Target, a bacterial ArsR family transcriptional regulator: MSDPTVPDIDTLLHEPVRLRLLTFLSMLERADFMYLLRQSGVSKGNLSVQMAKLEEAGIVSVDKELVDGRPRTTYSLSAKGRKALSQYKRTMQEVLSKLPD

Starting antibody Fv: VH: QVQLVQSGAEVKKPGASVKVSCKASGYNFTRYSMNWVRQATGQGLEWMGWMDPKDGEPGYAQKFQGRVTMTRNTSISTAYMELSSLRSEDTAVYYCARRMELDDGGTLLVLLVWGQGTTVTVSS VL: QSVLTQPPSVSAAPGQKVTISCSGSSSLFNSLLLYWYQQLPGTAPKLLIYSGSKRLSGIPDRFSGSKSGTSATLGITGLQTGDEADYYCGTVDLDVIGSQVFGGGTKLTVL

A model of the two together, with the target as the first chain:
């Protein structure tokens, strides 16, 4: 049982690769897979797995469209994802404030 | 070439409504949000909201909630901003604007492409 | 909420350098996505600088931007009479989906 004065951390967001990806997405309207691959520096397989986890949890929205007749998959933070990331930041600020100097 | 062309100047009386159009060309209209920004004479830029042309979902600035409606007609790649219950303080140039796309597949939040502006004058 | 403060006016002679400051509060992610626009009289704003310091393609290198914490500076060297315009910094409030926040603008007079 956690101490009620130290809040629980969201373990979906509290993962280095997922947090980096979410931080990039928070600063964009949208991004395709190749953009995220180049910016994140993770392997193609790892990126694919992480985006699938975030989509399944409803944190990331996936939009499939045709651009000049070619399929294109783009990602954006969902409304749920933006709320979750904001809450994560507040929780981390509180946790850090309780660490001794 | 990405271009936004707006409808012509309007003169309105207080209490009326105005609807400004913004015709997009040179890009996939439904892929990018359309933003609206206004500027009263000698004043700064004021963001009014955005609208997603794919489904028509808008996000309005709090100041304009209840008076503004942002819509589109995707078959002619045209966005619309309608402002109701006009007052003299609504006298301004109204711009539509689109976000910047990078060559490598990211869309930044900054507004890059602007329409030429539509002057709306509200006078008795 | 981000509030962007700019001086209302600056002036300098042709050929000289001027700087325009922009300051504001911290963002949610301790990052300020800062942009600079030039607005010539009677025209729409024109993007000069994005991400604090990156020049848009086609903008002369005499325009420069820097960013430190919650403060940024637009520098213009080799001033020309055609640079006489209003200059706005702008950013996005990451707590408000899709929002745009603009500074009050700075009128540059080239004397």
């Amino acid at each position: 049982m956690s101490d009620p004065t130290v809040p629980d951390i969201d373990t979906l967001l509290h993962e280095p690769v997922r947090l980096r990806l979410l931080t990039f997405l928070s600063m964009l309207e949208r991004a395709d897979f190749m953009y995220l691959l180049r910016q994140s520096g993770v392997s193609k397989g790892n990126l694919s797995v992480q985006m699938a986890k975030l989509e399944e949890a409803g944190i990331v929205s996936v939009d499939k469209e045709l651009v000049d007749g070619r399929p294109r998959t783009t990602y954006s933070l969902s409304a749920k994802g933006r709320k979750a990331l904001s809450q994560y930041k507040r929780t981390m600020q509180e946790v850090l404030s309780k660490l001794p100097d | 070439q990405v271009q936004l062309v707006q409808s012509g100047a309007e003169v309105k009386k207080p209490g009326a409504s105005v609807k400004v159009s913004c015709k997009a060309s040179g890009y996939n209209f439904t892929r990018y949000s359309m933003n609206w920004v206004r500027q009263a004479t000698g004043q700064g830029l004021e963001w009014m909201g955005w609208m997603d042309p794919k489904d028509g979902e808008p996000g309005y600035a709090q100041k304009f909630q209840g008076r503004v409606t942002m819509t589109r007609n995707t078959s002619i790649s045209t966005a619309y901003m309608e402002l109701s219950s006009l007052r003299s303080e609504d006298t301004a140039v109204y711009y539509c604007a689109r976000r910047m796309e990078l060559d490598d597949g990211g869309t930044l939040l900054v507004l890059l492409v602007w329409g030429q502006g539509t002057t709306v004058t509200v006078s008795s | 909420q981000s509030v962007l403060t700019q001086p209302p006016s600056v002036s300098a002679a042709p050929g000289q350098k001027v700087t325009i400051s922009c300051s504001g509060s911290s963002s949610l992610f301790n990052s300020l996505l800062l942009y600079w626009y030039q607005q010539l009289p009677g025209t729409a704003p024109k993007l000069l600088i994005y991400s604090g310091s990156k020049r848009l393609s086609g903008i002369p290198d005499r325009f420069s931007g820097s960013k430190s914490g919650t403060s940024a500076t637009l520098g213009i060297t080799g001033l020309q009479t055609g640079d006489e315009a209003d200059y706005y910094c702008g950013t996005v409030d990451l707590d408000v989906i899709g929002s745009q926040v603009f500074g009050g603008g700075t009128k540059l007079t080239v004397l």

The site spans target strand residues E29 to D32, D63, E65, R72 and T74, loop residue L28, and helical residues S26, M27, Y35, R38, A79 and R82. Binder residues always carry VH or VL and are numbered sequentially along each chain; unprefixed residues belong to the target. At the start, CDR-H3 pairs its backbone with E29, R30 and D32, VH R31 and VH K54 form salt bridges with E65 and D63, and VH L109 and VL L33 rest against M27.

All structures and outcomes here are computed predictions, and experiments could show something different. Each variant is built on and compared with the incumbent, the best design so far.

Variant 1, with VH R31->Q, VH L109->M and VL F29->V, is a far poorer predicted binder than the start. Glutamine cannot reproduce the salt bridge from VH R31 to E65, and flexible methionine replaces a leucine seated against M27, L28 and E29. VL F29 has no consistent contact to lose. The variant cannot be placed reliably on the target, so either VH edit is only a plausible cause.

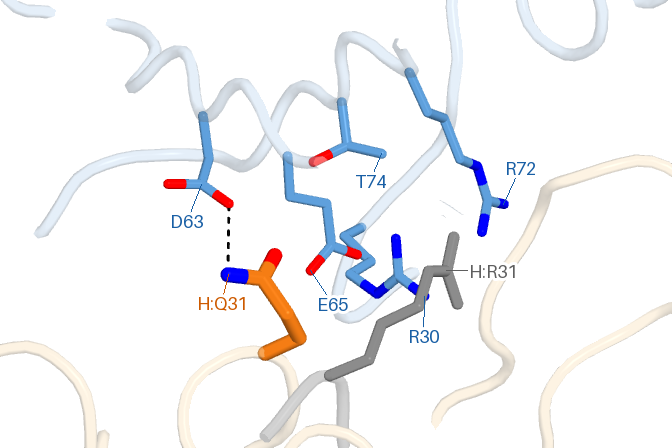
VH R31->Q beside target R30, D63, E65, R72 and T74, with the old side chain gray, the new one orange and target residues blue. The close-ups each come from a single predicted structure, whose polar contacts are dashed; the text goes by what most predictions agree on, which may be fewer bonds.

Variant 2 combines VH R31->Y with VH L109->V and is expected to be a much weaker binder. Again no dependable binding geometry emerges. Tyrosine lacks the charge that complements E65, and the shorter valine may not reach across M27, L28 and E29. The two effects cannot be separated.

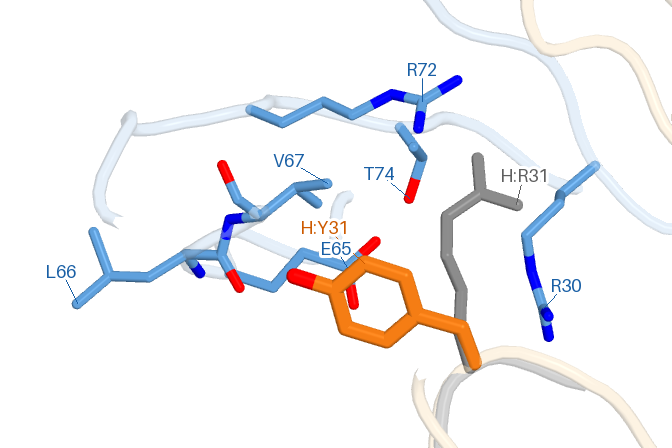
VH R31->Y, overlaid on the earlier design's pose, with target R30, E65, L66, V67, R72 and T74.

VL S27->R and VL L33->D make variant 3 a poorer predicted binder. VL position 27 only grazes K89 with either side chain. VL L33 lies against M27, whereas aspartate hardly reaches it. A short, charged group is probably a poor partner for that nonpolar methionine.

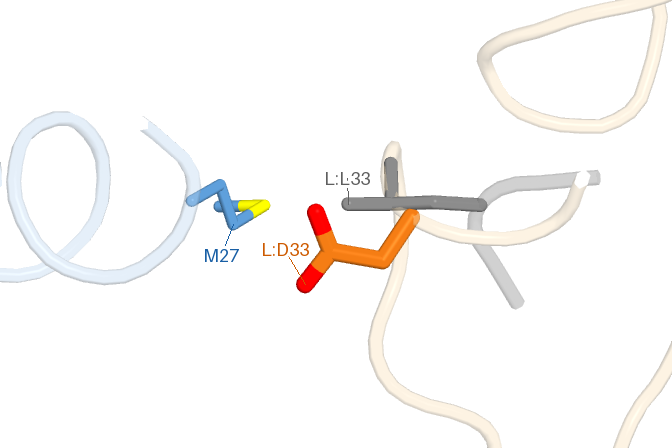
VL L33->D beside target M27.

Variant 4 carries VH D104->Y, VH T107->D and VL L94->V, and is a far poorer predicted binder. In the incumbent, VH D104 rests on Y35 and has a backbone hydrogen bond with R38, VH T107 lies along E29 and R30, and VL L94 just brushes S26. The new complex is too uncertain to read, though an aspartate beside E29 could well be repelled, disturbing the backbone pairing.

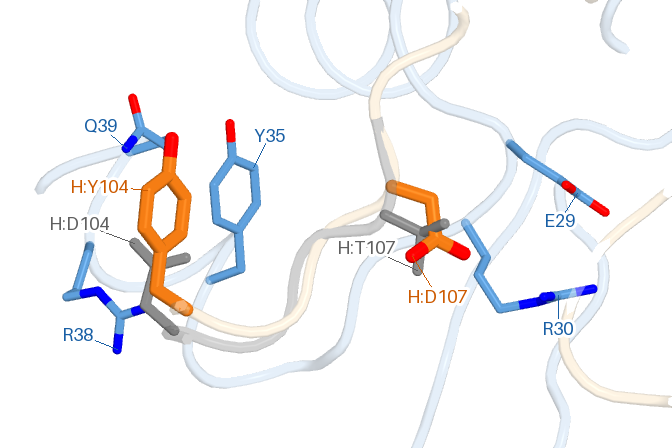
VH T107->D and VH D104->Y with target E29, R30, Y35, R38 and Q39.

With VH G106->L and VH T107->Q, variant 5 is expected to be a much weaker binder. It has no reliable placement. VH G106 sits at the edge of contact with R30, A31 and Y35, where leucine may be too large. Threonine's branched side chain favors an extended backbone, so losing it may also loosen the pairing with E29 and R30.

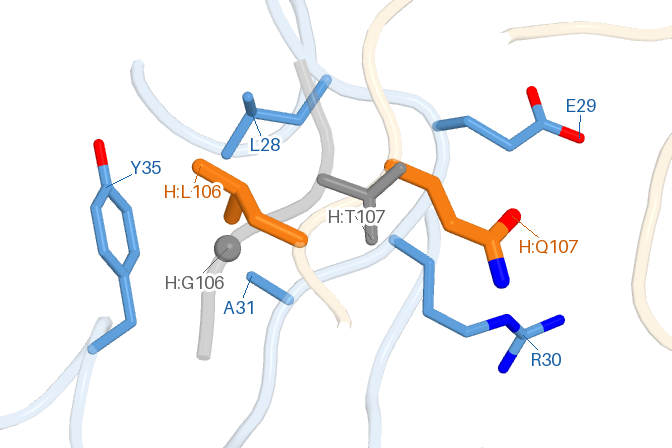
VH T107->Q and VH G106->L with target L28, E29, R30, A31 and Y35.

Variant 6, with VH Y32->H, VH S33->A and VL G98->P, is a far better predicted binder and becomes the incumbent. The histidine, like the tyrosine, only skims E29 and R30. The alanine gives up serine's side-chain hydrogen bond to E29 but keeps the backbone one. The proline meets R82, where glycine has no stable contact, while VL I97 loses its packing there. Proline may help by stiffening CDR-L3, but the gain belongs to the three edits together.

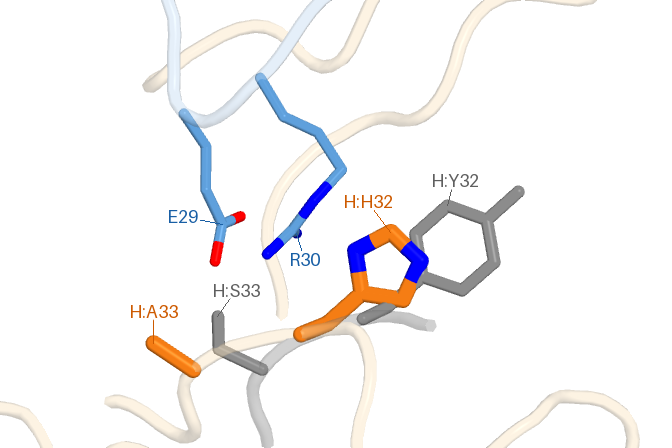
VH S33->A and VH Y32->H beside target E29 and R30.

VL L94->S and VL V96->S leave variant 7 an about equally good predicted binder, and the incumbent stays. Packing between VL L94 and S26 gives way to glancing contacts with S26, R82 and S86. VL position 96 remains peripheral, near R82 and now A79. Neither nonpolar side chain appears essential.

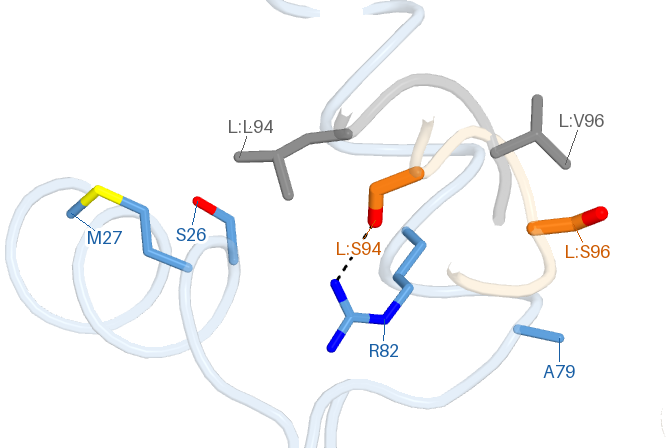
VL L94->S and VL V96->S with target S26, M27, A79 and R82.

Variant 8 introduces VL F29->S and VL D95->G and is expected to be a stronger binder, so both edits carry forward. VL position 29 has no lasting contact before or after, and VL position 95 trades a faint contact with S86 for one with R82. Nearby, VL L94 gains packing against M27. The light-chain loops may settle differently, but the edited residues' own contacts do not explain the gain.

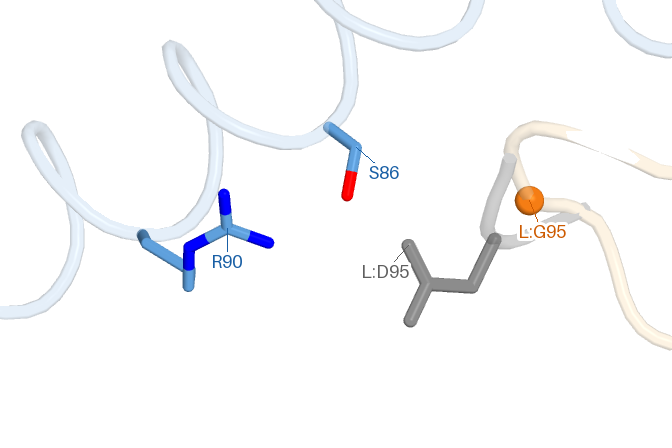
VL D95->G beside target S86 and R90.

Variant 9, with VH R99->S and VL V96->P, is a far poorer predicted binder. In the incumbent, VH R99 lies against E29 and forms a salt bridge with it, and VL V96 contacts K83. No trustworthy complex results. Serine is probably too small to cover E29, and proline may distort CDR-L3.

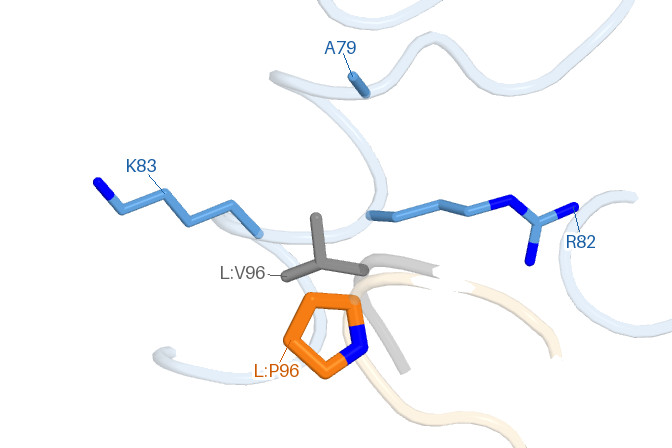
VL V96->P, overlaid on the earlier design's pose, with target A79, R82 and K83.

VH R31->F and VH D104->E give variant 10, which is expected to be a weaker binder. Phenylalanine keeps the backbone hydrogen bond to R30 and lies against R30 and E65, but the salt bridge to E65 is gone. Glutamate preserves aspartate's contacts with Y35 and R38. The lost charge pair is the likelier cause, even though VH E101 gains a salt bridge with R72.

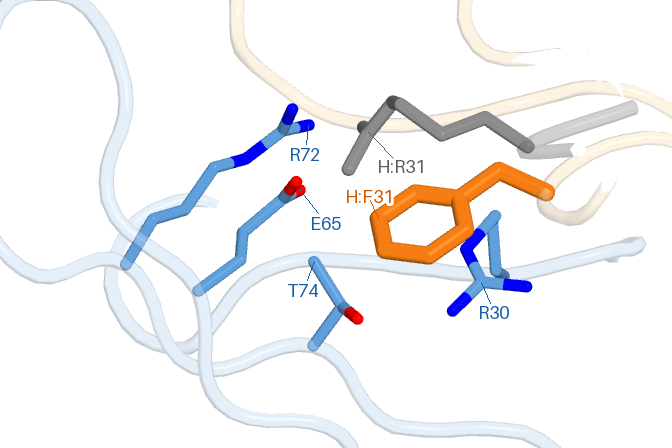
VH R31->F with target R30, E65, R72 and T74.

Variant 11 pairs VH L109->I with VL G95->L and is a much poorer predicted binder. Isoleucine holds M27 and L28 but loses E29, while the new leucine only brushes R82 and S86. VL L94 loses its packing on M27, and new contacts from VH L102 to Y35 and VH L108 to L28 do not compensate. Leucine's shape at VH 109, glycine's flexibility at VL 95, or both may matter.

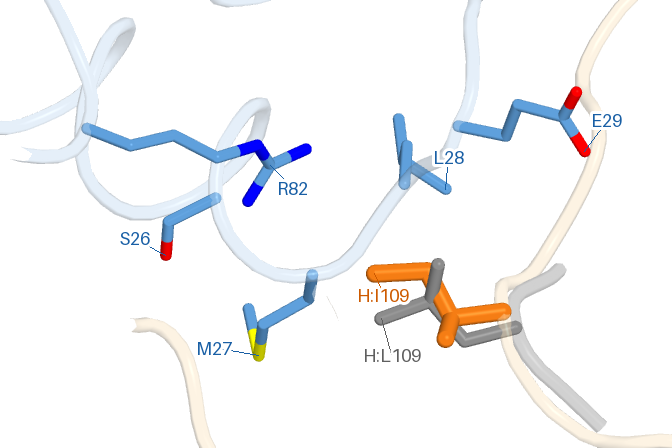
VH L109->I with target S26, M27, L28, E29 and R82.

With VH R99->Y and VH G106->A, variant 12 is a better predicted binder and takes over as incumbent. Tyrosine still covers E29 without the salt bridge, and VH H32 now hydrogen-bonds to that glutamate. This suggests that reach matters more than charge at VH 99. Alanine's methyl group nestles against L28 and Y35, apparently filling space that glycine leaves open. Either edit could supply the gain.

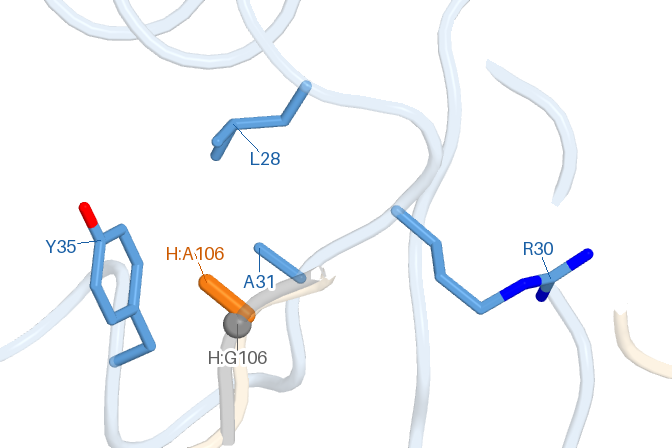
VH G106->A with target L28, R30, A31 and Y35.

Variant 13, carrying VH G105->I, VH A106->R and VL N30->L, is expected to be a far weaker binder. Isoleucine keeps the backbone bond to D32 and adds packing with D32 and Y35, and arginine contacts L28, A31 and Y35. However, VH D104 leaves Y35 and R38 for a backbone hydrogen bond with R72, suggesting that the added bulk displaces the loop. VL position 30 also loses its slight contact with M27, and VL L94 its packing against S26.

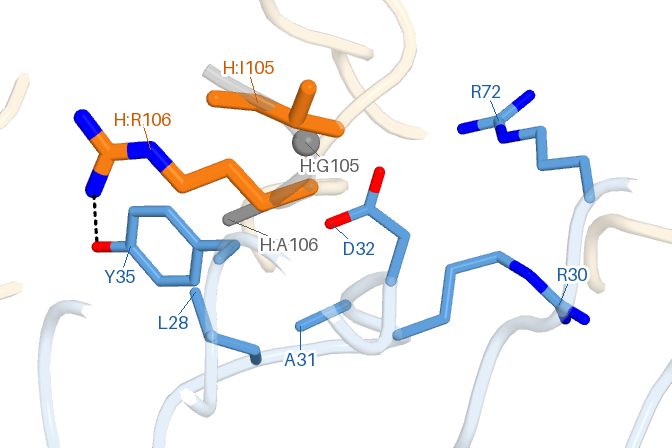
VH G105->I and VH A106->R with target L28, R30, A31, D32, Y35 and R72.

VH R31->E, VH A106->G and VL L56->P make variant 14 a poorer predicted binder. Glutamate retains the backbone bond to R30 but puts a negative charge beside E65 in place of a salt bridge. Returning to glycine gives up the packing against L28 and Y35. Both plausibly contribute, while VL position 56 makes no regular contact in either form.

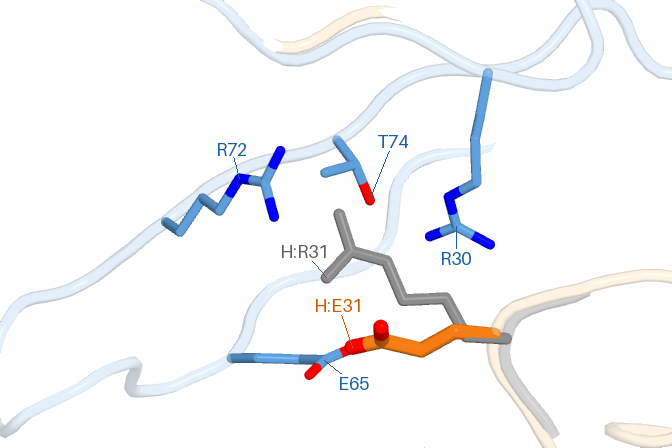
VH R31->E with target R30, E65, R72 and T74.

Variant 15 has VH Y99->I, VH D104->Y and VL L33->F, and is a much poorer predicted binder. The edits alter the partners of E29, of Y35 and R38, and of M27, respectively, and the resulting geometry is unresolved. Isoleucine may be too short to cover E29, and either new ring may crowd its site. VH D104->Y also appears in variant 4, but never alone.

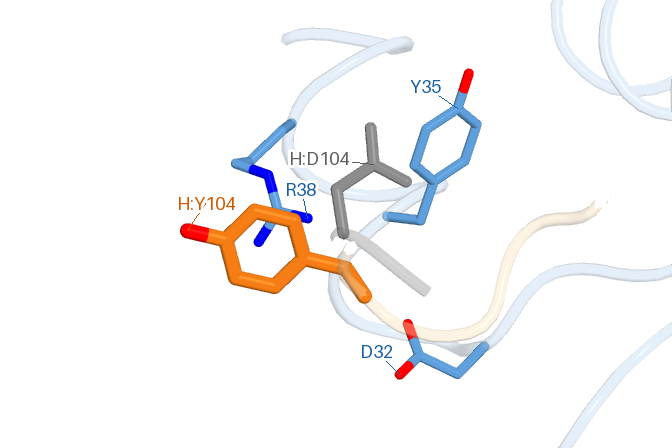
VH D104->Y with target D32, Y35 and R38.

Variant 16, with VH G105->I, VL N30->P and VL L94->I, is expected to be a weaker binder. The proline makes closer contact with M27, and VL I94 keeps the contact with S26. VH I105 again presses on D32 and Y35, VH D104 again trades Y35 and R38 for R72, and VH A106 shifts from L28 to A31. As the only edit shared with variant 13, VH G105->I probably drives the rearrangement.

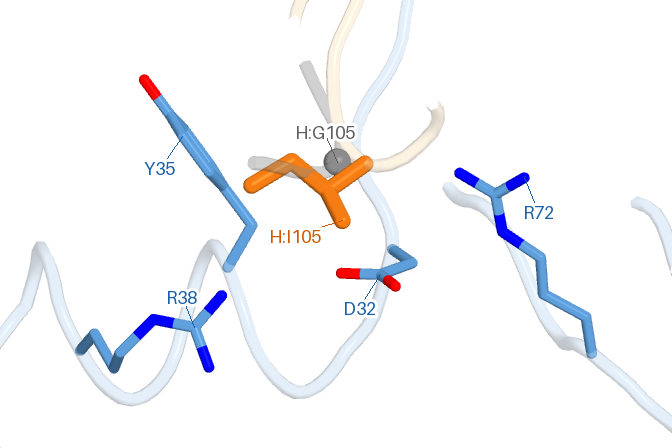
VH G105->I with target D32, Y35, R38 and R72.

The best design is variant 12, a far better predicted binder than the start, with a confidently modelled interface. It carries VH Y32->H, VH S33->A, VH R99->Y, VH G106->A, VL F29->S, VL D95->G and VL G98->P.

Final design: VH: QVQLVQSGAEVKKPGASVKVSCKASGYNFTRHAMNWVRQATGQGLEWMGWMDPKDGEPGYAQKFQGRVTMTRNTSISTAYMELSSLRSEDTAVYYCARYMELDDGATLLVLLVWGQGTTVTVSS VL: QSVLTQPPSVSAAPGQKVTISCSGSSSLSNSLLLYWYQQLPGTAPKLLIYSGSKRLSGIPDRFSGSKSGTSATLGITGLQTGDEADYYCGTVDLGVIPSQVFGGGTKLTVL

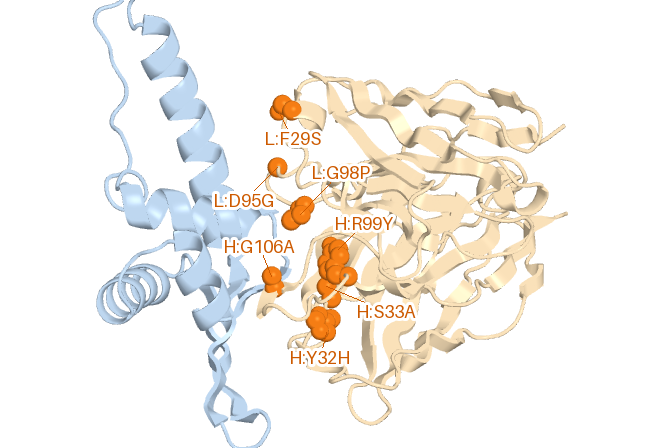
The final complex, with the target pale blue, the binder pale orange and side chains that differ from the start as orange spheres.

Because every variant combines edits, preferences at single positions are inferences. The predictions favor a CDR-H3 that pairs its backbone with E29, R30 and D32 using compact residues: glycine at VH 105, alanine at VH 106 and threonine at VH 107, with VH D104 held against Y35 and R38. Around E29, they favor a long side chain such as tyrosine at VH 99, with hydrogen bonds from VH H32 and the VH A33 backbone. Positive charge suits VH 31 opposite E65, and VH K54, never edited, similarly meets D63. Leucines at VH 109 and VL 33 suit the nonpolar surface around M27, while the favored CDR-L3 has glycine at VL 95 and proline at VL 98 against R82.

The predictions disfavor bulk at VH 105 or VH 106, acidic residues at VH 31, VH 107 or VL 33, and even conservative replacements of VH L109. Added contacts are not expected to help when they pull CDR-H3 out of its existing fit.